Antibody mutations against an HNH domain-containing protein

The target is a bacterial HNH domain-containing protein, and the sequence shown may be just one domain of it. The site is largely helical, with a few loop residues.

Target sequence: MANRWGIPKEVEELVKARDLNCVYCGVSFEKSNGLTKTNPSWEHIINDIRINGPENIALCCRSCNASKGAKKLEIWLESNFCQKKGIGNSTLAPVVLDYLKGK

Starting antibody Fv: VH: EVQLVQSGAEVKKPGSSVKVSCKASGYTFTKSDMHWVRQAPGQGLEWIGEIDPKSGSTKYNQKFKDRATLTVDKSTSTAYMELSSLRSEDTAVYYCAREEFGLSLFITAVWGQGTLVTVSS VL: DIQMTQSPSSVSASVGDRVTITCKASQSVYDDLAWYQQKPGKSPKLLIYKAGSLQSGVPSRFSDSGSGTDFTLTISSLQPEDFATYFCQQLLLRPRTFGGGTKVEIK

This is the structural model for those sequences.
Amino acid sequence: MANRWGIPKEVEELVKARDLNCVYCGVSFEKSNGLTKTNPSWEHIINDIRINGPENIALCCRSCNASKGAKKLEIWLESNFCQKKGIGNSTLAPVVLDYLKGK
Amino acid sequence: EVQLVQSGAEVKKPGSSVKVSCKASGYTFTKSDMHWVRQAPGQGLEWIGEIDPKSGSTKYNQKFKDRATLTVDKSTSTAYMELSSLRSEDTAVYYCAREEFGLSLFITAVWGQGTLVTVSS
Amino acid sequence: DIQMTQSPSSVSASVGDRVTITCKASQSVYDDLAWYQQKPGKSPKLLIYKAGSLQSGVPSRFSDSGSGTDFTLTISSLQPEDFATYFCQQLLLRPRTFGGGTKVEIK
Repeated sequence: MANRWGIPKEVEELVKARDLNCVYCGVSFEKSNGLTKTNPSWEHIINDIRINGPENIALCCRSCNASKGAKKLEIWLESNFCQKKGIGNSTLAPVVLDYLKGK
Repeated sequence: EVQLVQSGAEVKKPGSSVKVSCKASGYTFTKSDMHWVRQAPGQGLEWIGEIDPKSGSTKYNQKFKDRATLTVDKSTSTAYMELSSLRSEDTAVYYCAREEFGLSLFITAVWGQGTLVTVSS
Repeated sequence: DIQMTQSPSSVSASVGDRVTITCKASQSVYDDLAWYQQKPGKSPKLLIYKAGSLQSGVPSRFSDSGSGTDFTLTISSLQPEDFATYFCQQLLLRPRTFGGGTKVEIK
């Protein structure tokens, strides 16, 4: 069974337990009174809605989700946004680092 | 009101240097990167580089990296662009522009009035 | 460097006309593009960045479309104050290159 984004329930539960911070910038999703910017967004690391395993499904913050959009991860990591936000090896979650190693 | 006020026009000889200033007001100077862009007469715009005024960290267009130097003076909220070994093709209007974050992109919405640098023998 | 090619280099049009300006990138810049207006003797003015994100005070007759390599700025009904040169700029990678400009002249 899948949620409204096409993500299987099993994967959704695993990812929610795994990704307590944005997988890209590391910002915590812990609620801070009334701040919607810390709410997680569903993310396909490879931007393909057909790839819905836990190795490709993650949670990221709204800013990273909007900036990355459909960009290939490797290109986006070189972008002005990522450089200015300091997104790199020190902020990336293990699921993202594992993807980059398998490339 | 955010304002960027640049130094006045300059006439320079080939081989010399020019240093253009950009005085910022109406915002916290160290919280936004400053960009420099030039425009030769009747031509398009050319990105020179940018500086983080908090750290002094710079990034340059490779075309200019050996001749351009971007600096800041935090105490006066002023950015500087120095271009050395001037040639006639460096004749242009030089702009500073303040970076800001718009949704998901870093953009340049506030520009200085421009400084004409004329290089002639 | 990502090269940005604008066309046409100039256009003459009447008040009320729909004007379309094209910008082509040498490689995909995805959605990371901005459009500027520049009037003679003035600094560039940011109009729009990323489809639908109009800068404050920019009339709704300005819109953009496209993604990847092909982008379009549209002025839906040209006004006398729209006489200017228009530039695109890619914002994905450094150097943040500009297009060569399109001069819009009102007949």

H: and L: mark the binder's heavy and light chains, target residues have no prefix, and numbering is sequential along each chain. All structures and binding outcomes here are computed from modelled complexes rather than measured.

At the start, H:D33, H:E50 and H:E99 form salt bridges with K84, L:D32 pairs with K71, and H:F101 and H:F106 rest against F81. Each trial alters the running best, initially this design.

1. Following L:L92V, how does the binder compare with the running best? Prediction: It binds far worse. In CDR-L3, L:L92 lies against K71 and shares a backbone hydrogen bond with N80. Valine is shorter and branches nearer the backbone, which may disturb both contacts, but the variant has no reliable pose to confirm this.

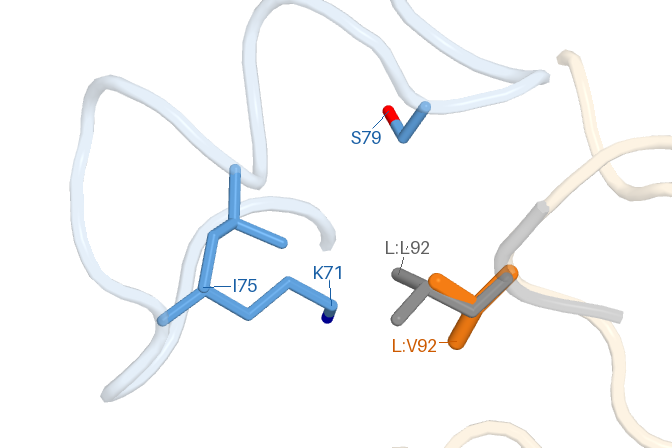
L:L92V overlaid on the earlier pose near K71, I75 and S79, with the old side chain gray, the new one orange and target residues blue. In every panel, a dashed line is a polar contact in that particular model; the text counts only contacts that most of the models share.

2. What do H:S104L, H:F106E and L:Y30W do to affinity? Prediction: They lower it sharply. Beforehand, H:S104 touches A66 and S67, H:F106 meets F81, K84 and K85, and L:Y30 meets A70 and K71. The new contacts are uncertain. Lost aromatic packing or added bulk could be responsible, and no single mutation can be blamed.

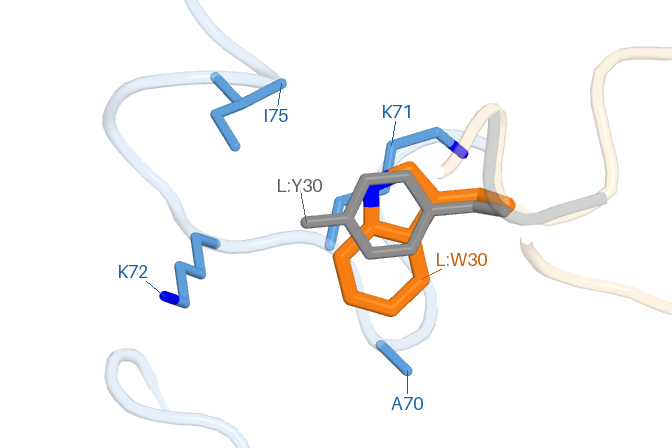
L:Y30W overlaid on the earlier pose near A70, K71, K72 and I75.

3. Would the H:S104G variant bind less well than the running best? Prediction: No, far better, and it becomes the running best. Serine in CDR-H3 sits against A66 and S67, whereas glycine only grazes them, S63 and F81. H:F101 gains packing with S63 and L:R94 with N80, while packing lapses between H:E99 and K84, L:Y30 and A70, and L:L93 and E78. Glycine may let the loop settle differently, though these contacts do not clearly explain so large a gain.

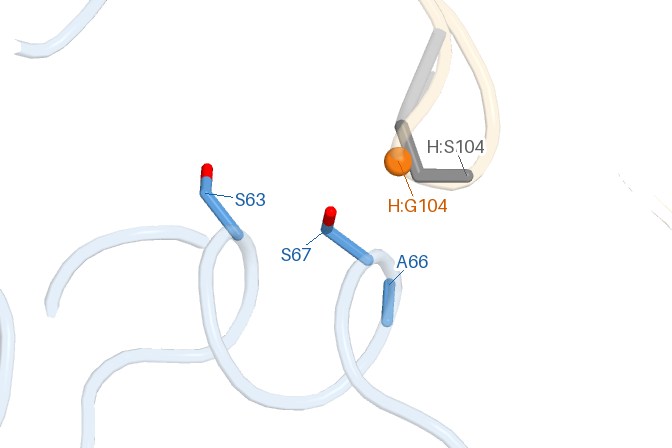
H:S104G with S63, A66 and S67.

4. Which label fits L:L92V now that H:G104 is present: beneficial, detrimental or neutral? Prediction: Strongly detrimental. Leucine's contacts with K71 and N80 again give way to an uncertain pose. The same result in two backgrounds suggests that leucine's shape matters, beyond its being hydrophobic.

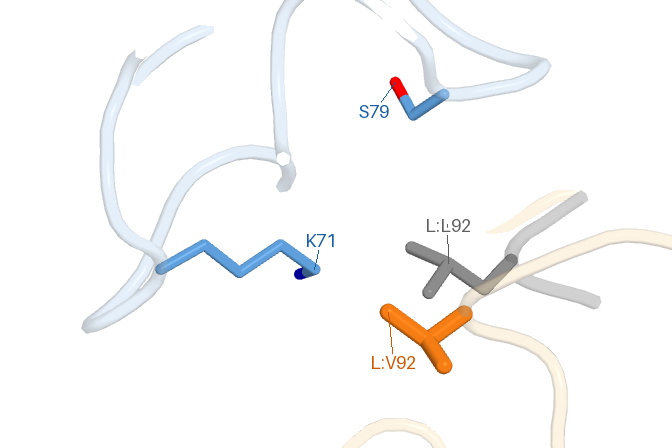
L:L92V with K71 and S79.

5. Does the variant with H:D33Q, H:E50D and L:Y30D bind more tightly or more loosely? Prediction: Much more loosely. H:D33 and H:E50 originally pair with K84, and the mutations neutralize one and shorten the other. The L:Y30 ring against K71 also goes. Any of these could hurt, and no dependable structure separates them.

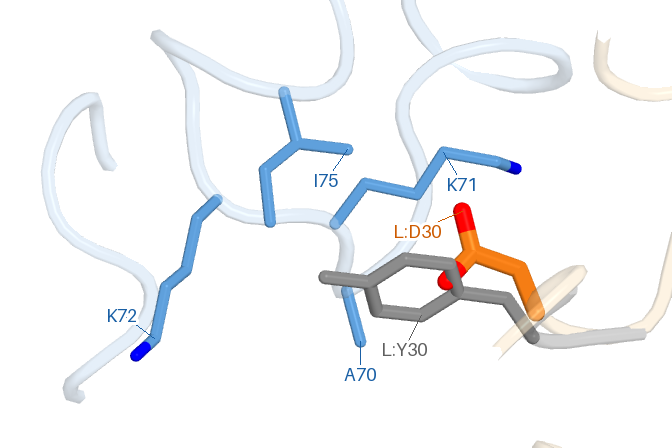
L:Y30D overlaid on the earlier pose near A70, K71, K72 and I75.

6. Following L:D32Y, how does binding compare with the running best? Prediction: It is far worse. L:D32 in CDR-L1 forms a salt bridge with K71, which a bulky, neutral tyrosine cannot reproduce. The variant cannot be placed reliably, but losing that charge pair is a likely cause.

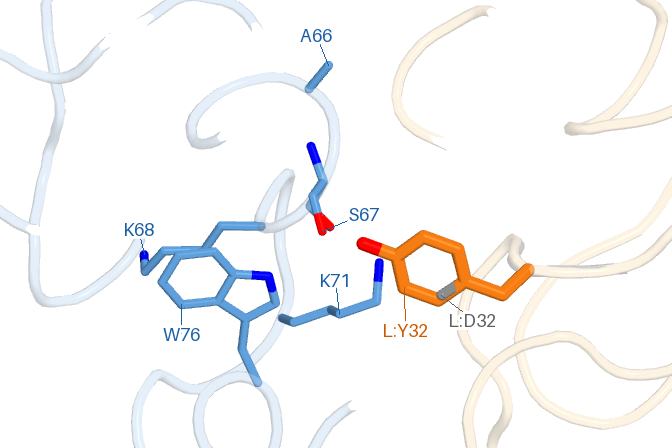
L:D32Y overlaid on the earlier pose near A66, S67, K68, K71 and W76.

7. What does L:Y30F do to affinity? Prediction: It lowers it. Phenylalanine keeps tyrosine's contact with K71 and also touches I75, so packing does not explain the loss. The missing hydroxyl may have a useful polar role beside this target loop.

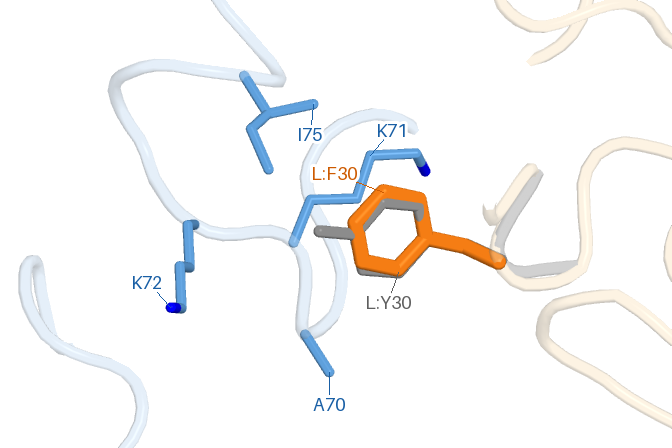
L:Y30F with A70, K71, K72 and I75.

8. Would the L:Y30D variant bind less well than the running best? Prediction: Yes, far less well. The ring lying against K71 is gone, and no clear pose emerges. Although an acid might seem suited to lysine, this position appears to favor a broad surface against it. This mutation alone could account for the outcome of trial 5, which leaves the effects of the other two unresolved.

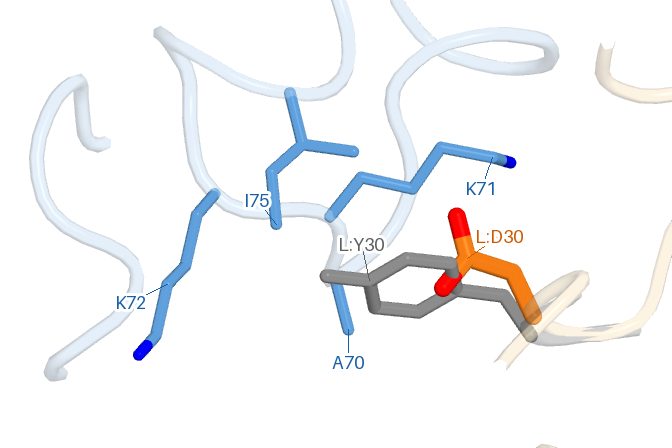
L:Y30D overlaid on the earlier pose beside A70, K71, K72 and I75.

9. Are H:F101L, H:F106Y and L:L92E together beneficial, detrimental or neutral? Prediction: Strongly detrimental. In the running best, H:F101 meets S63 and F81, H:F106 meets F81 and K84, and L:L92 meets K71 and N80. The variant's arrangement is unclear. Altering three hydrophobic side chains may spoil the packing, but their individual shares are unknown.

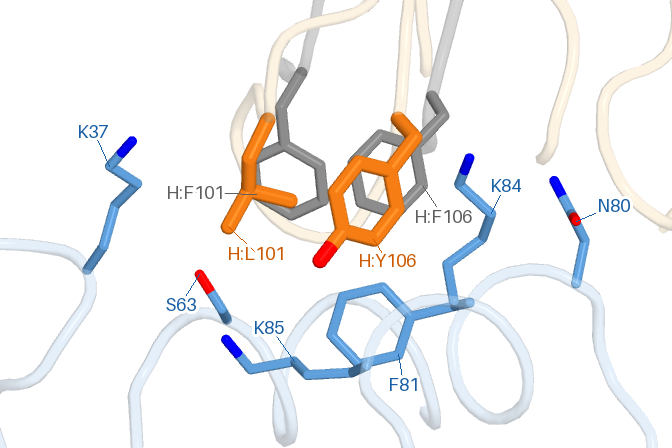
H:F106Y and H:F101L with K37, S63, N80, F81, K84 and K85.

10. Does the variant with H:F101D, L:Y30S and L:R94W bind more tightly or more loosely? Prediction: Much more loosely. It gives up the H:F101 ring at S63 and F81, the L:Y30 ring at K71, and the arginine that hydrogen-bonds to N80 and Q83. With three changes and no trustworthy pose, this says little about tryptophan itself.

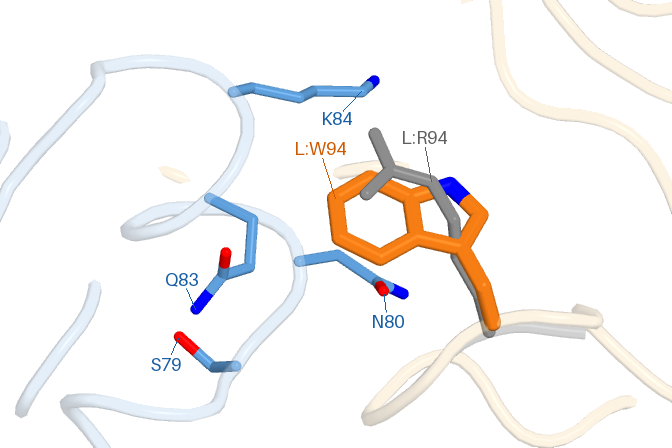
L:R94W with S79, N80, Q83 and K84.

11. Following L:R94Y, how does the binder compare with the running best? Prediction: It binds better, and the mutation is carried forward with H:S104G. Arginine hydrogen-bonds to N80 and Q83 but holds a positive charge close to K84. Tyrosine lies against N80 and Q83, and L:L93 regains contact with E78. Relief of charge repulsion, together with this packing, plausibly explains the gain.

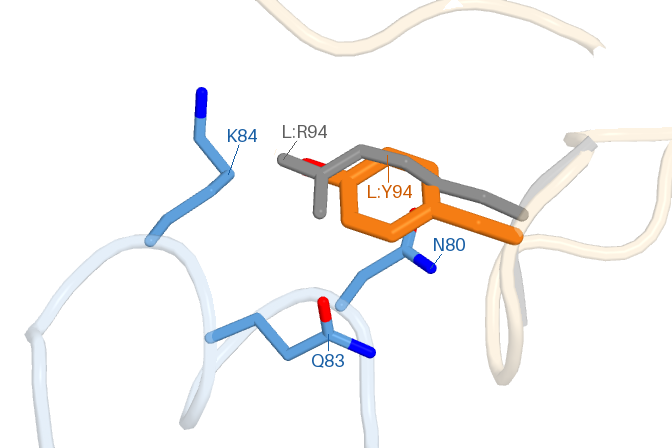
L:R94Y with N80, Q83 and K84.

12. What does L:L93N do to affinity? Prediction: It lowers it. Leucine rests against E78, whereas asparagine only brushes E78, S79 and N80. Even a charged residue offers nonpolar carbons, and leucine probably covers those of E78 better than a polar amide does.

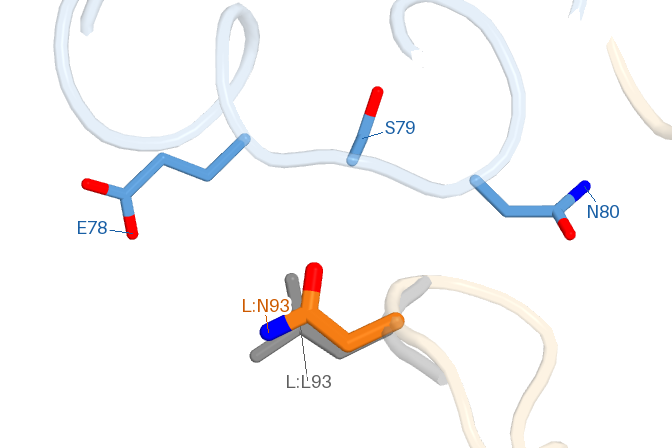
L:L93N with E78, S79 and N80.

13. Would the H:G104D variant bind less well than the running best? Prediction: Yes, far less well. Where glycine makes little contact, aspartate hydrogen-bonds to S63. New hydrogen bonds also link L:Y30 to the K72 backbone and the L:L91 backbone to N80. However, H:F101 loses S63 and F81, L:Y30 loses a contact with I75, and L:R96 comes close to the like-charged K84. These costs, and an acid without a salt bridge, may outweigh the added bonds.

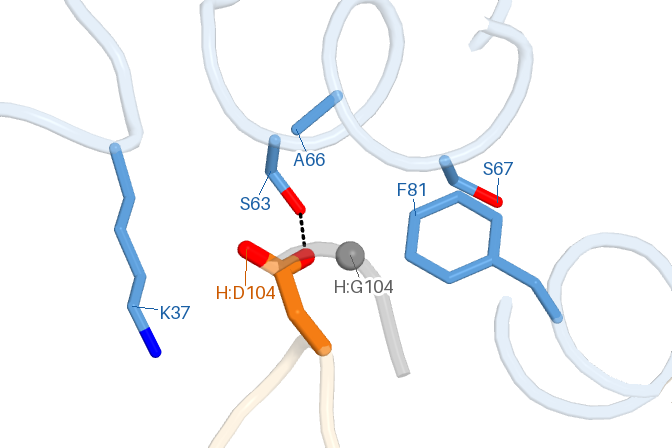
H:G104D with K37, S63, A66, S67 and F81.

14. Which label fits L:R96S: beneficial, detrimental or neutral? Prediction: Strongly detrimental. In the running best, L:R96 both hydrogen-bonds to N80 and leans against it. Serine is probably too short to do the same, although the variant's contacts remain uncertain.

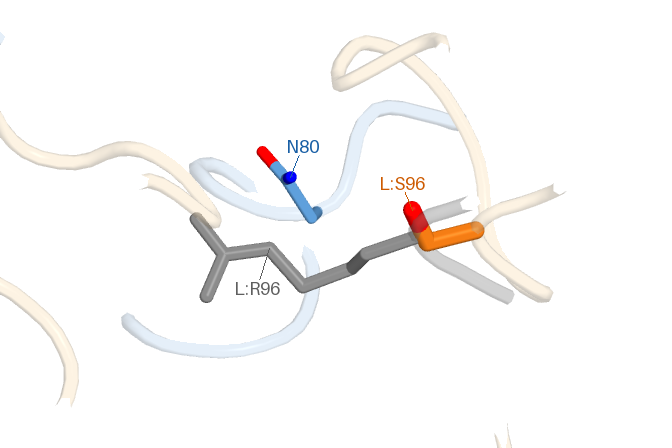
L:R96S with N80.

15. Does the variant with H:G102L, H:G104E and L:S53N bind more tightly or more loosely? Prediction: More tightly, and all three mutations are kept. Replacing glycine's faint contacts, H:E104 forms a salt bridge with K37, hydrogen-bonds to S63 and fits against S63, A66, S67 and F81. Positions H:102 and L:53 make no lasting target contact before or after. L:Y30 trades I75 for a hydrogen bond to the K72 backbone, H:F101 loses S63, and L:K50 loses its bond to the A66 backbone. Glutamate, one carbon longer than aspartate, may help by reaching K37, but no variant isolates its effect.

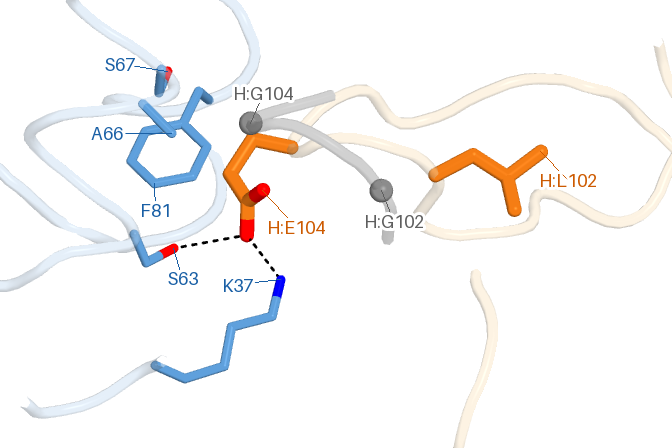
H:G104E and H:G102L with K37, S63, A66, S67 and F81.

The overall best is the trial 15 design, predicted to bind far better than the start, with a confidently modelled interface. Relative to the start, it carries H:G102L, H:S104E, L:S53N and L:R94Y.

Final sequence: VH: EVQLVQSGAEVKKPGSSVKVSCKASGYTFTKSDMHWVRQAPGQGLEWIGEIDPKSGSTKYNQKFKDRATLTVDKSTSTAYMELSSLRSEDTAVYYCAREEFLLELFITAVWGQGTLVTVSS VL: DIQMTQSPSSVSASVGDRVTITCKASQSVYDDLAWYQQKPGKSPKLLIYKAGNLQSGVPSRFSDSGSGTDFTLTISSLQPEDFATYFCQQLLLYPRTFGGGTKVEIK

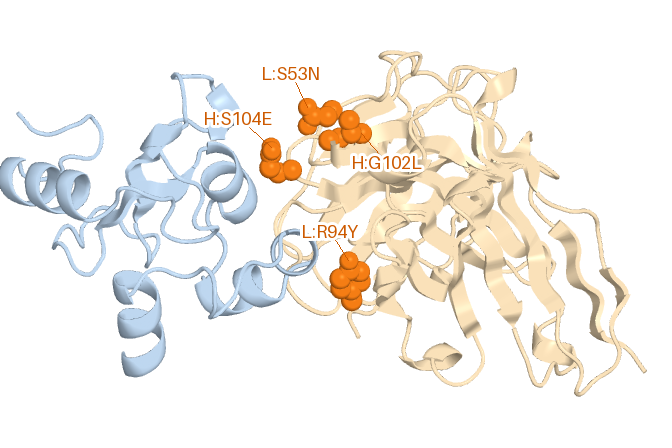
The whole final complex, with the target pale blue, the binder pale orange and side chains that differ from the start as orange spheres.

For this target, the predictions favor acids facing its lysines: H:D33, H:E50 and H:E99 around K84, L:D32 at K71, and H:E104 at K37. Of these acids, only L:D32 is tested alone. At H:104, glycine is favored over serine and aspartate, while glutamate is supported only alongside H:L102 and L:N53.

Around these charge pairs, the predictions favor L:Y30 and L:L92 against K71, L:L93 against E78, and neutral, aromatic L:Y94 against N80 and Q83. They also favor keeping L:R96, although its N80 contact is not evident in the final model. H:F101 and H:F106 cover F81, K84 and K85, but are changed only in combinations. The models argue against shortening or adding polarity to the two CDR-L3 leucines, removing the ring or hydroxyl of L:Y30, and bringing positive charge close to K84.